The target was a MafI family immunity protein from Pseudomonadota.

Target sequence: MDTLTRDEVFEIVGELDDAILLDLIATGATYGELLEACTWLSSDDAMGEILEHPPQGRVAELCDILSRMDWPDERD

Starting antibody Fv: VH: QVQLVQSGAEVKKPGASVKVSCKAFGYGFTDGFMHWVRQAPGQGLEWVGWINPLFGTTNYAQKFQGRVTMTRDTSISTAYMELSRLRSDDTAVYYCARMEPPPFGLDIWGQGTMVTVSS VL: DIQMTQSPSSVSASVGDRVTIACRASESVDDDLNWYQQRPGKAPQLLIYAASNLHSGVPSRFSGSGSGTDFTLTINSLQPEDFATYYCQQLSSSALTFGGGTKLEIK

Computed backbone of the complex, before any changes:
């Protein structure tokens, strides 16, 4: 069972603080779970959907961790 | 309504390049990943790669590494896939497809772009 | 890359039959497994995500099960519109590979 690698995290979310990186890896999440979590966080409309249909399990944990990143403002 | 509209069919000679566009409507273009999937005539689906429109980061299938470039222009909500050094076995329908939660999957697909490579 | 093997490659069945399609991964993909339906001449459509969750608008006669390496798609009470090719896809690793497909032909 493979855990997330640094290169895999970089592919999905780009460069990020080492503390956040280590927290993501420590969850034991899969590549697909991180991909899903990043998709949740990349949307301007995601906050409304999170409140109505929250992600669960490891995806929710990843979303909490990723929310500590500086996400681009004024997304398309 | 949410849809992806792709550029029209292309006929190319071996050695040329092709660039297929995929314009998003009805949702925030940077809200999810844009995937590219191809299907040769009579064959199955083959994943080519994805681009994250928000960060511009990409991931390509090993088979296409060095020949494919995926880009986007967020100002016009459009993703692009360029495939170079074309050969006849690149003949296929090329689809773009978005991935957004929920559901976690390729839930909206473009209509497909036929690329024919013939000598 | 994780290899995805679908079986059977094709199946013929009658309207009303129960059909089961298998997908096997060369290594564990947990539940990061999606199913797609592709009708002739059309783009694929998402059927099931995360192994067992029906996408919005998918009829309840479709169900998915499995985790790890062995997955199944089941169609209960096959309908004429279910004539299509079905693909699994793993999303557990960086190469998001599809299975080879299963063509369902209605007798």
């Amino acid at each position: 069972m493979d855990t997330l690698t640094r290169d895999e995290v970089f592919e999905i979310v780009g460069e990020l603080d080492d503390a956040i990186l280590l927290d993501l890896i420590a969850t034991g999440a899969t590549y697909g779970e991180l991909l899903e979590a990043c998709t949740w966080l990349s949307s301007d409309d995601a906050m409304g959907e999170i409140l109505e249909h929250p992600p669960q399990g490891r995806v929710a944990e990843l979303c909490d961790i990723l929310s500590r990143m500086d996400w681009p403002d004024e997304r398309d | 309504q949410v849809q992806l509209v792709q550029s029209g069919a292309e006929v190319k000679k071996p050695g040329a390049s092709v660039k297929v566009s995929c314009k998003a409507f009805g949702y925030g273009f940077t809200d999810g990943f844009m995937h590219w999937v191809r299907q040769a005539p009579g064959q199955g689906l083959e994943w080519v790669g994805w681009i994250n429109p928000l960060f511009g980061t990409t991931n390509y299938a090993q088979k296409f590494q060095g020949r494919v470039t995926m880009t986007r222009d967020t100002s016009i909500s459009t993703a692009y896939m360029e495939l170079s050094r074309l050969r006849s076995d690149d003949t296929a329908v090329y689809y773009c497809a978005r991935m957004e939660p929920p559901p976690f999957g390729l839930d909206i697909w473009g209509q497909g772009t036929m690329v024919t490579v013939s000598s | 890359d994780i290899q995805m093997t679908q079986s059977p490659s094709s199946v013929s069945a009658s309207v009303g039959d129960r059909v089961t399609i298998a997908c096997r991964a060369s290594e564990s993909v947990d539940d990061d497994l999606n199913w797609y339906q592709q009708r002739p001449g059309k783009a694929p459509q998402l059927l099931i995500y995360a192994a067992s969750n029906l996408h919005s608008g998918v009829p309840s006669r479709f169900s998915g099960s499995g985790s790890g390496t062995d997955f199944t798609l089941t169609i209960n009470s096959l309908q004429p519109e279910d004539f299509a090719t079905y693909y699994c896809q793993q999303l557990s690793s960086s190469a998001l590979t599809f299975g080879g497909g299963t063509k369902l032909e209605i007798k």

All structures and binding outcomes described here were computed rather than measured.

In the first step, the heavy-chain mutation F104I was predicted to bring a loss of binding. Position 104, counting sequentially along the chain, lay in CDR-H3, where an aromatic ring gave way to a smaller, branched side chain. Neither version could be placed reliably on the target, so no contact explained the loss. The starting sequence remained the working design.

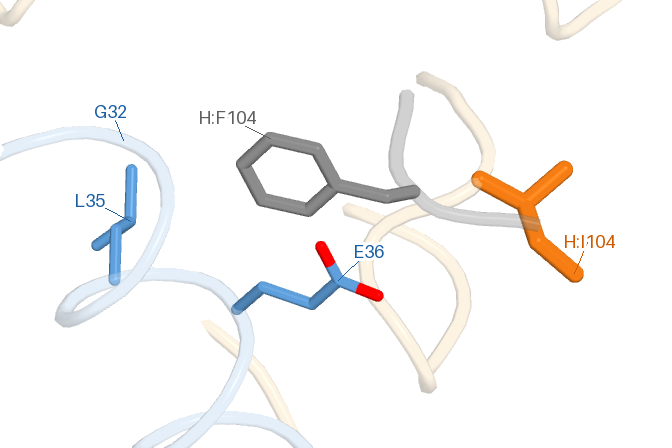
Heavy-chain F104I is shown with the old side chain in gray, the new one in orange, and target Gly32, Leu35 and Glu36 in blue. In every panel, a dashed line is a polar contact in that particular model; the discussion ignores those that don't recur across predictions.

Modeling suggested that, upon the heavy-chain mutation T30K, the binder lost affinity. A positive charge in CDR-H1 might have seemed a natural match for so acidic a target, but the binding mode was uncertain with either threonine or lysine, and no salt bridge could be assigned. Threonine was retained.

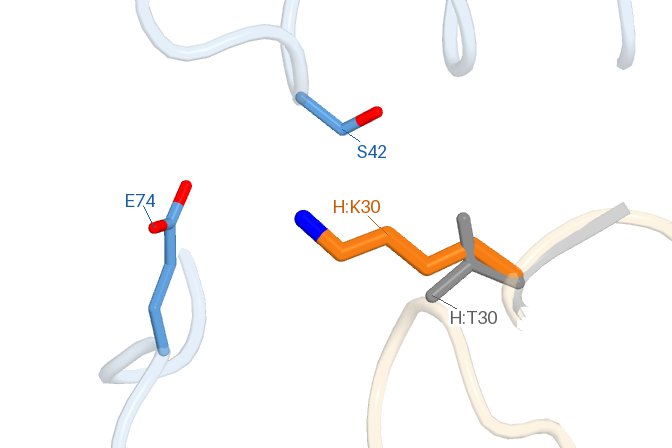
Heavy-chain T30K is shown near target Ser42 and Glu74, with the old binder laid onto the new pose.

Bearing T30W at the same heavy-chain position, the binder was expected to bind less strongly. Tryptophan offered a broad surface for burial, yet the complex still had no dependable geometry from which to read a cause. The mutation was dropped.

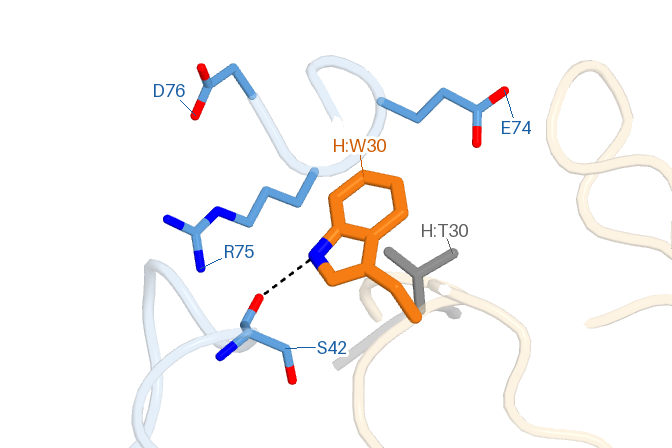
Heavy-chain T30W is shown with target Ser42, Glu74, Arg75 and Asp76.

Heavy-chain F33R, when placed in the working design, shifted predicted binding unfavorably. It exchanged a hydrophobic ring in CDR-H1 for a flexible, charged side chain that is costly to remove from water. With the orientation unresolved before and after, it was unclear whether that cost applied. Phenylalanine stayed.

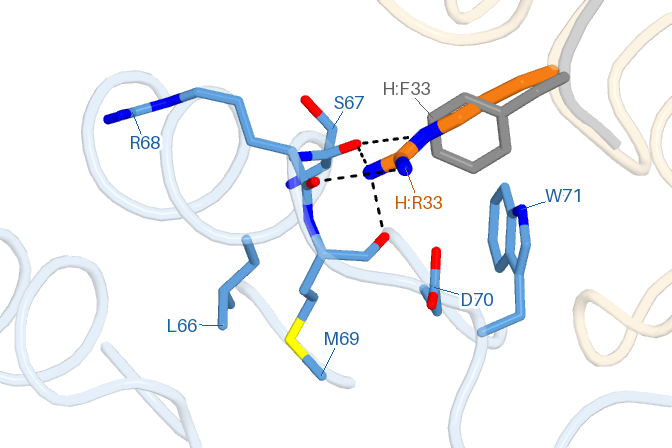
Heavy-chain F33R is shown beside target Leu66 through Trp71, with the old binder laid onto the new pose.

The heavy-chain F29N variant looked, by computation, like neither a better nor a worse binder than the working design. Putting a small polar amide in place of this CDR-H1 ring left the docking as uncertain as before, and the mutation was not kept.

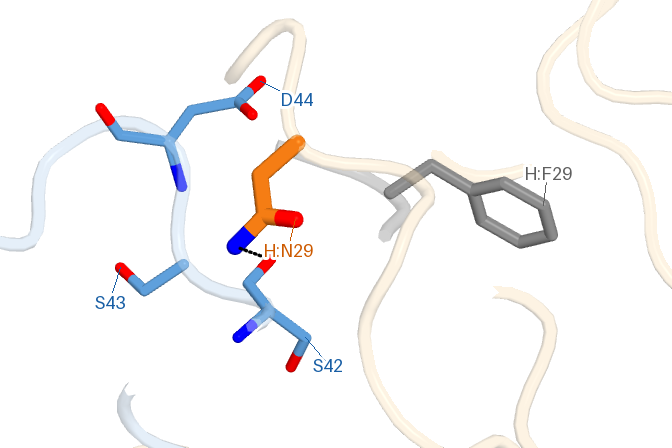
Heavy-chain F29N is shown with target Ser42, Ser43 and Asp44, the old binder being superimposed on the new pose.

When the binder took on heavy-chain F104H, the predicted result was a loss of binding. Histidine preserved a flat ring in CDR-H3, though a smaller and more polar one. Again there was no trustworthy arrangement of the partners to interpret, and the starting sequence stood.

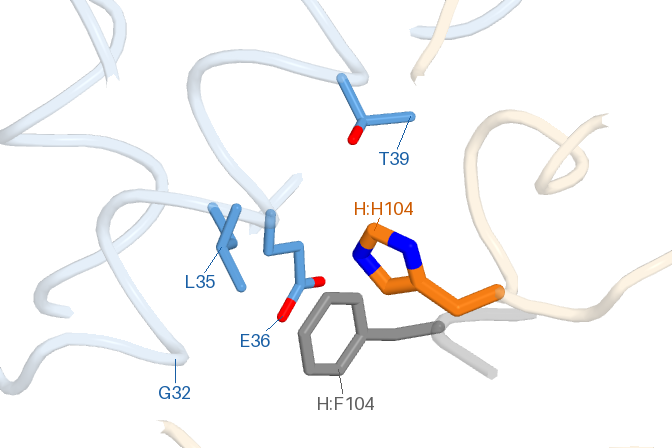
Heavy-chain F104H is shown with target Gly32, Leu35, Glu36 and Thr39.

Modeling suggested that, upon heavy-chain F55L, the binder gained affinity. Whereas the phenylalanine version had lacked a defined binding mode, the variant had one, with the new CDR-H2 leucine resting against target Val13, Trp71 and Pro72. An aliphatic side chain suited this nonpolar patch and may have fitted it more easily than a rigid ring, although there were no reliable earlier contacts for comparison. F55L entered the working design.

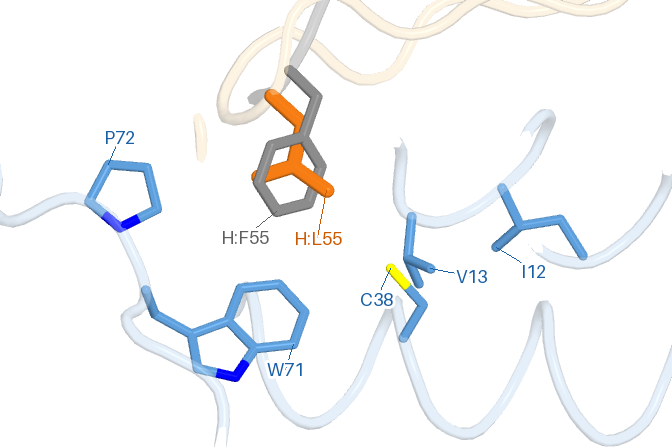
Heavy-chain F55L is shown among target Ile12, Val13, Cys38, Trp71 and Pro72.

Bearing the light-chain mutation S94M, the binder was predicted to bind far less strongly. The serine, in CDR-L3, had lain against target Tyr31, and with methionine the antibody could no longer be positioned with confidence. One plausible reading was that this close approach left too little room for a long side chain. Serine was retained.

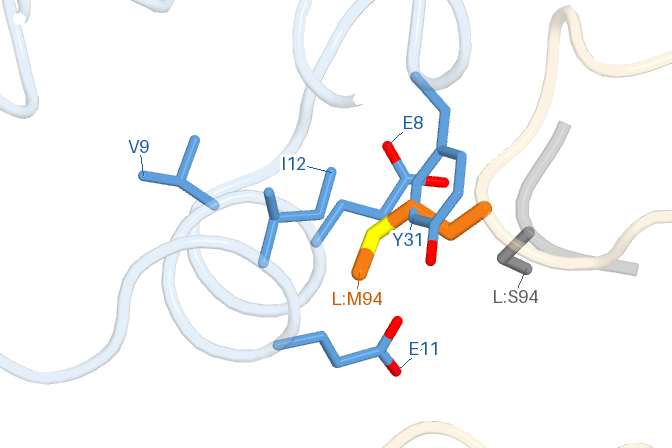
Light-chain S94M is shown with target Glu8, Val9, Glu11, Ile12 and Tyr31, the variant being laid onto the earlier design's pose.

Heavy-chain L54H, introduced into the working design, shifted computed binding sharply for the worse. This CDR-H2 leucine had nestled against target Ser42, Trp71 and Pro72, sharing the last two with heavy-chain Leu55. With histidine, the well-defined binding mode disappeared. The polar imidazole was probably a poor substitute on a largely hydrophobic surface, and leucine stayed.

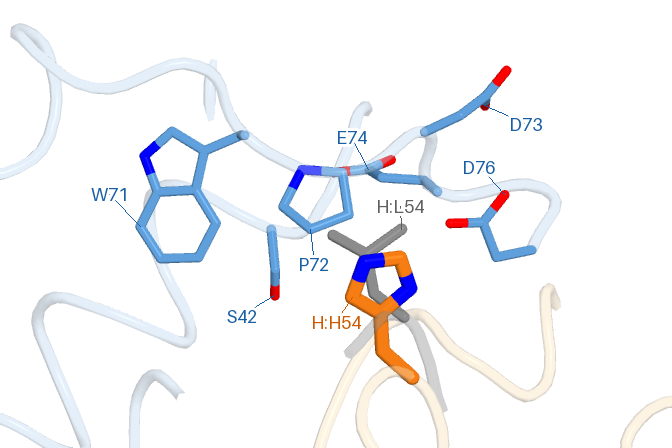
Heavy-chain L54H is shown with target Ser42, Trp71, Pro72, Asp73, Glu74 and Asp76.

The heavy-chain D31S variant looked, in the predictions, like a better binder than the working design. The CDR-H1 aspartate had touched target Ser43 and hydrogen-bonded to the backbone of target Asp44, but in doing so had brought its negative charge close to that of Asp44. Serine preserved both interactions and also settled against Asp44, so relief of repulsion was a likely source of the gain.

The neighboring contacts changed as well. Heavy-chain Gly32 formed a backbone-to-backbone hydrogen bond with target Ser42, while target Ser43 gained a hydrogen bond from heavy-chain Glu100 and contact with heavy-chain Pro101. A hydrogen bond between heavy-chain Trp50 and target Tyr31 was lost. D31S was carried forward alongside F55L.

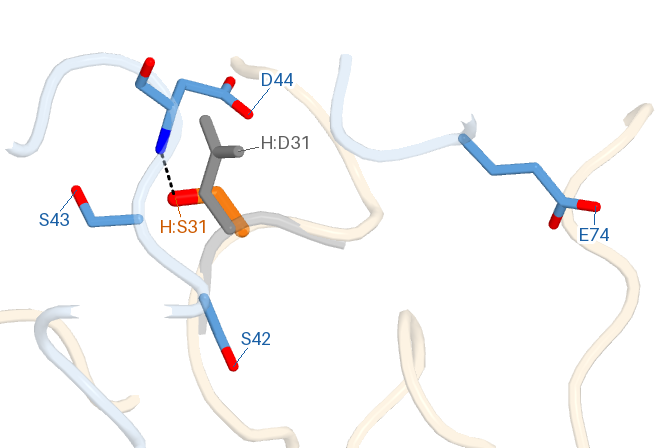
Heavy-chain D31S is shown with target Ser42, Ser43, Asp44 and Glu74.

When the binder took on heavy-chain E100S, the computed result was weaker binding. The CDR-H3 glutamate had reached target Ser43 with a hydrogen bond, whereas the shorter serine only grazed target Thr39. The backbone bond between heavy-chain Gly32 and target Ser42 also vanished. An acidic residue could apparently be useful even against an acidic target, provided that it met a suitable partner. Glutamate was kept.

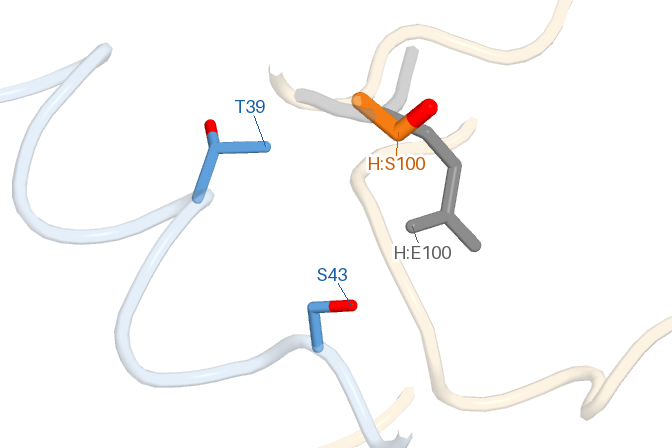
Heavy-chain E100S is shown with target Thr39 and Ser43.

Modeling indicated that, upon heavy-chain P102Y, the binder gained affinity. The CDR-H3 proline had contacted target Trp40, Glu49 and His53. Tyrosine gave up Glu49, stayed against Trp40 and His53, and added a hydrogen bond to His53. Its combination of an aromatic face and a polar hydroxyl probably suited these two ring-bearing residues better than proline did. P102Y joined the working design.

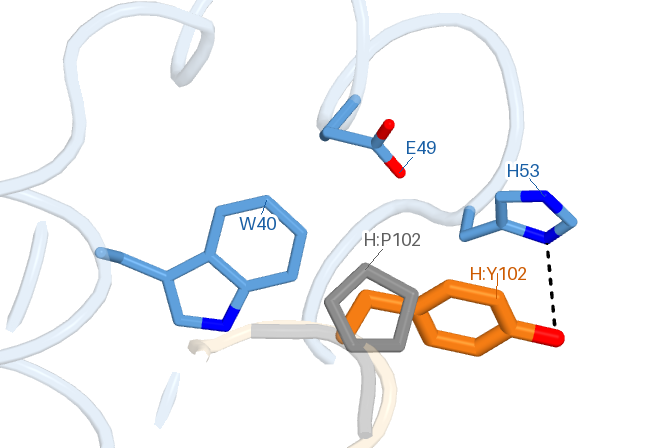
Heavy-chain P102Y is shown with target Trp40, Glu49 and His53.

Heavy-chain G56R, when placed in the working design, shifted predicted binding favorably. The CDR-H2 glycine had made no lasting contact, and arginine only brushed Asp76 at the target's C terminus, while the adjacent heavy-chain Thr57 came to rest on target Val13. Loose electrostatic attraction or a small adjustment of the loop could have contributed, but such sparse contacts did not establish a cause. G56R was adopted.

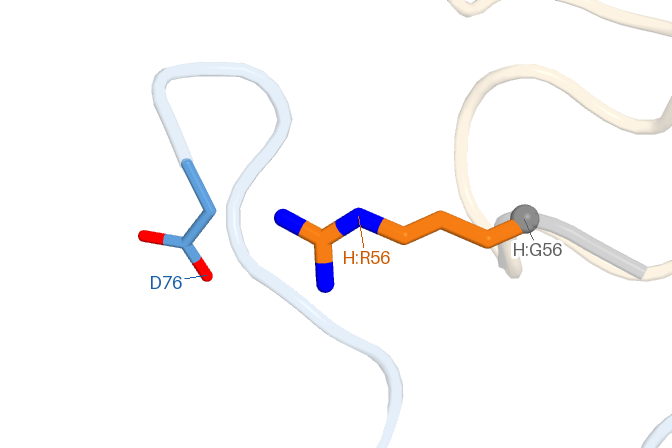
Heavy-chain G56R is shown with target Asp76.

Bearing heavy-chain R56Y, the binder was expected to bind with about the same strength. Tyrosine lost the glancing contact with target Asp76 and found no steady partner of its own. This argued against charge as the sole explanation for the preceding gain. Arginine and tyrosine might both have steadied a loop that glycine left flexible. Arginine remained in place.

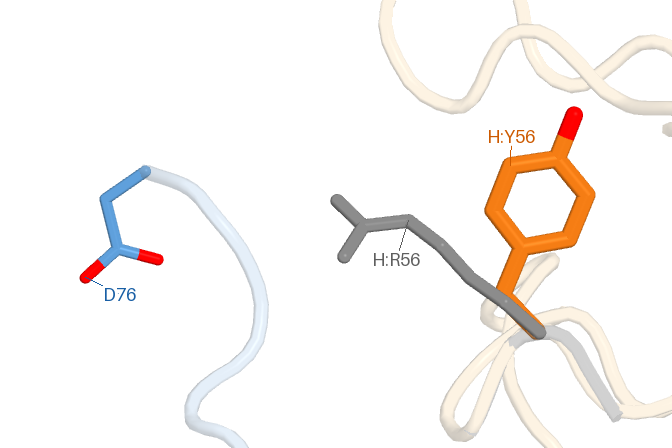
Heavy-chain R56Y is shown with target Asp76.

The heavy-chain F104P variant looked, by computation, like a far worse binder than the working design. In the now well-defined complex, the phenylalanine had covered target Leu35 and Glu36, whereas proline reached only Glu36. Heavy-chain Ser31 also lost its packing against target Asp44, and target Ser42 lost its hydrogen bond with heavy-chain Asn52 and its backbone-to-backbone bond with heavy-chain Gly32.

New interactions did not compensate. These were a different hydrogen bond from that glycine's backbone to target Ser42, a restored bond from heavy-chain Trp50 to target Tyr31, and a salt bridge from light-chain Asp30 to target Arg58. Proline may have distorted CDR-H3, but the earlier setbacks with isoleucine and histidine suggested a broader need for a large, nonpolar ring. Phenylalanine was retained.

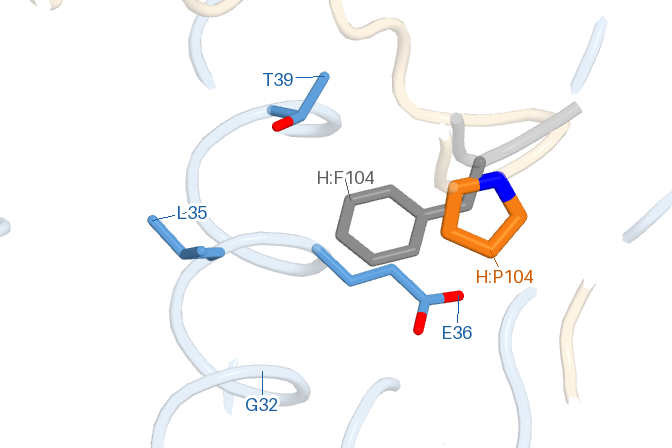
Heavy-chain F104P is shown with target Gly32, Leu35, Glu36 and Thr39.

When the binder took on heavy-chain G105A, the prediction was essentially no change in binding. Neither residue at this CDR-H3 position engaged the target consistently. Elsewhere, the backbone of heavy-chain Phe29 gained a hydrogen bond to target Asp76, and that of heavy-chain Gly28 lost one to target Asp44. The added methyl group seemed to be tolerated without benefit and was not carried forward.

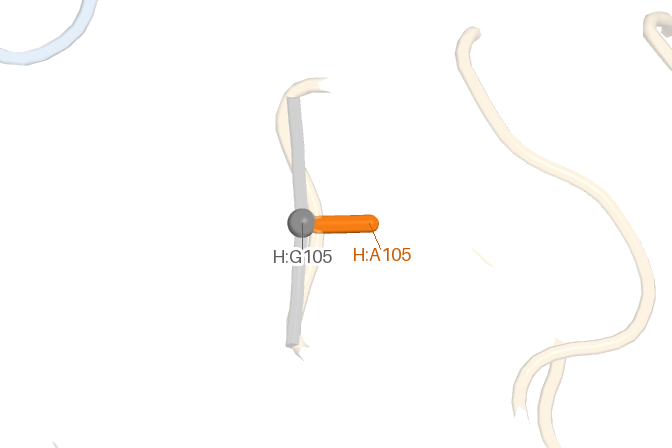
Heavy-chain G105A is shown alone, with no target residue close enough to be drawn.

The best design overall carried heavy-chain D31S/F55L/G56R/P102Y and an unchanged light chain. It was predicted to bind far better than the starting antibody, through a confidently modeled interface.

Final antibody Fv: VH: QVQLVQSGAEVKKPGASVKVSCKAFGYGFTSGFMHWVRQAPGQGLEWVGWINPLLRTTNYAQKFQGRVTMTRDTSISTAYMELSRLRSDDTAVYYCARMEPYPFGLDIWGQGTMVTVSS VL: DIQMTQSPSSVSASVGDRVTIACRASESVDDDLNWYQQRPGKAPQLLIYAASNLHSGVPSRFSGSGSGTDFTLTINSLQPEDFATYYCQQLSSSALTFGGGTKLEIK

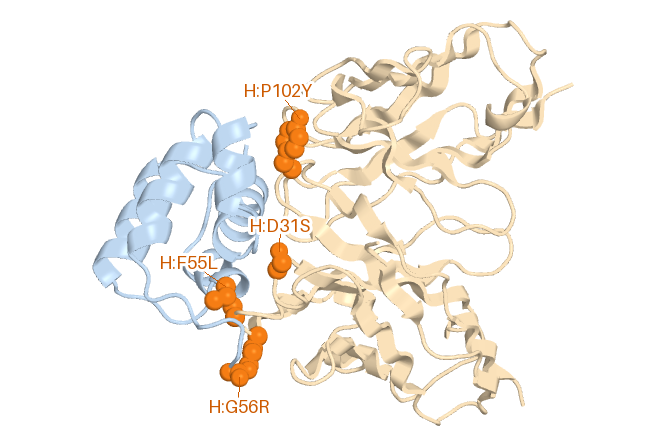
The whole final complex is shown with the target in pale blue, the binder in pale orange, and the side chains that differ from the start as orange spheres.

Taken together, the predictions favored a binder that covered the target's nonpolar surfaces with side chains of fitting shape. Target Leu35 was surrounded by heavy-chain Phe33, Trp50, Met99 and Phe104 and light-chain Leu96, and phenylalanine was preferred to every replacement tried at heavy-chain positions 33 and 104. The patch around target Val13, Trp71 and Pro72 favored leucines at heavy-chain positions 54 and 55. Target Trp40 and His53 favored an aromatic residue able to hydrogen-bond, supplied by heavy-chain Tyr102.

The polar stretch from target Ser42 to Asp44 called for well-placed hydrogen bonds. These came from a small, neutral side chain at heavy-chain position 31, the longer reach of heavy-chain Glu100, and heavy-chain Asn52 and the CDR-H1 backbone. At heavy-chain position 56, arginine was favored over glycine, though tyrosine served about as well.

The predictions disfavored polar or charged replacements in the hydrophobic contacts, proline at heavy-chain position 104, a long side chain at light-chain position 94 beside target Tyr31, and a carboxylate next to target Asp44. Light-chain Glu27, Asp30 and Asp32 still lay near the like charges of target Asp2, Glu33 and Glu36, respectively, but changes there went untested. Making the binder more positive did not in itself improve predicted binding, which appeared to depend on what each side chain met locally.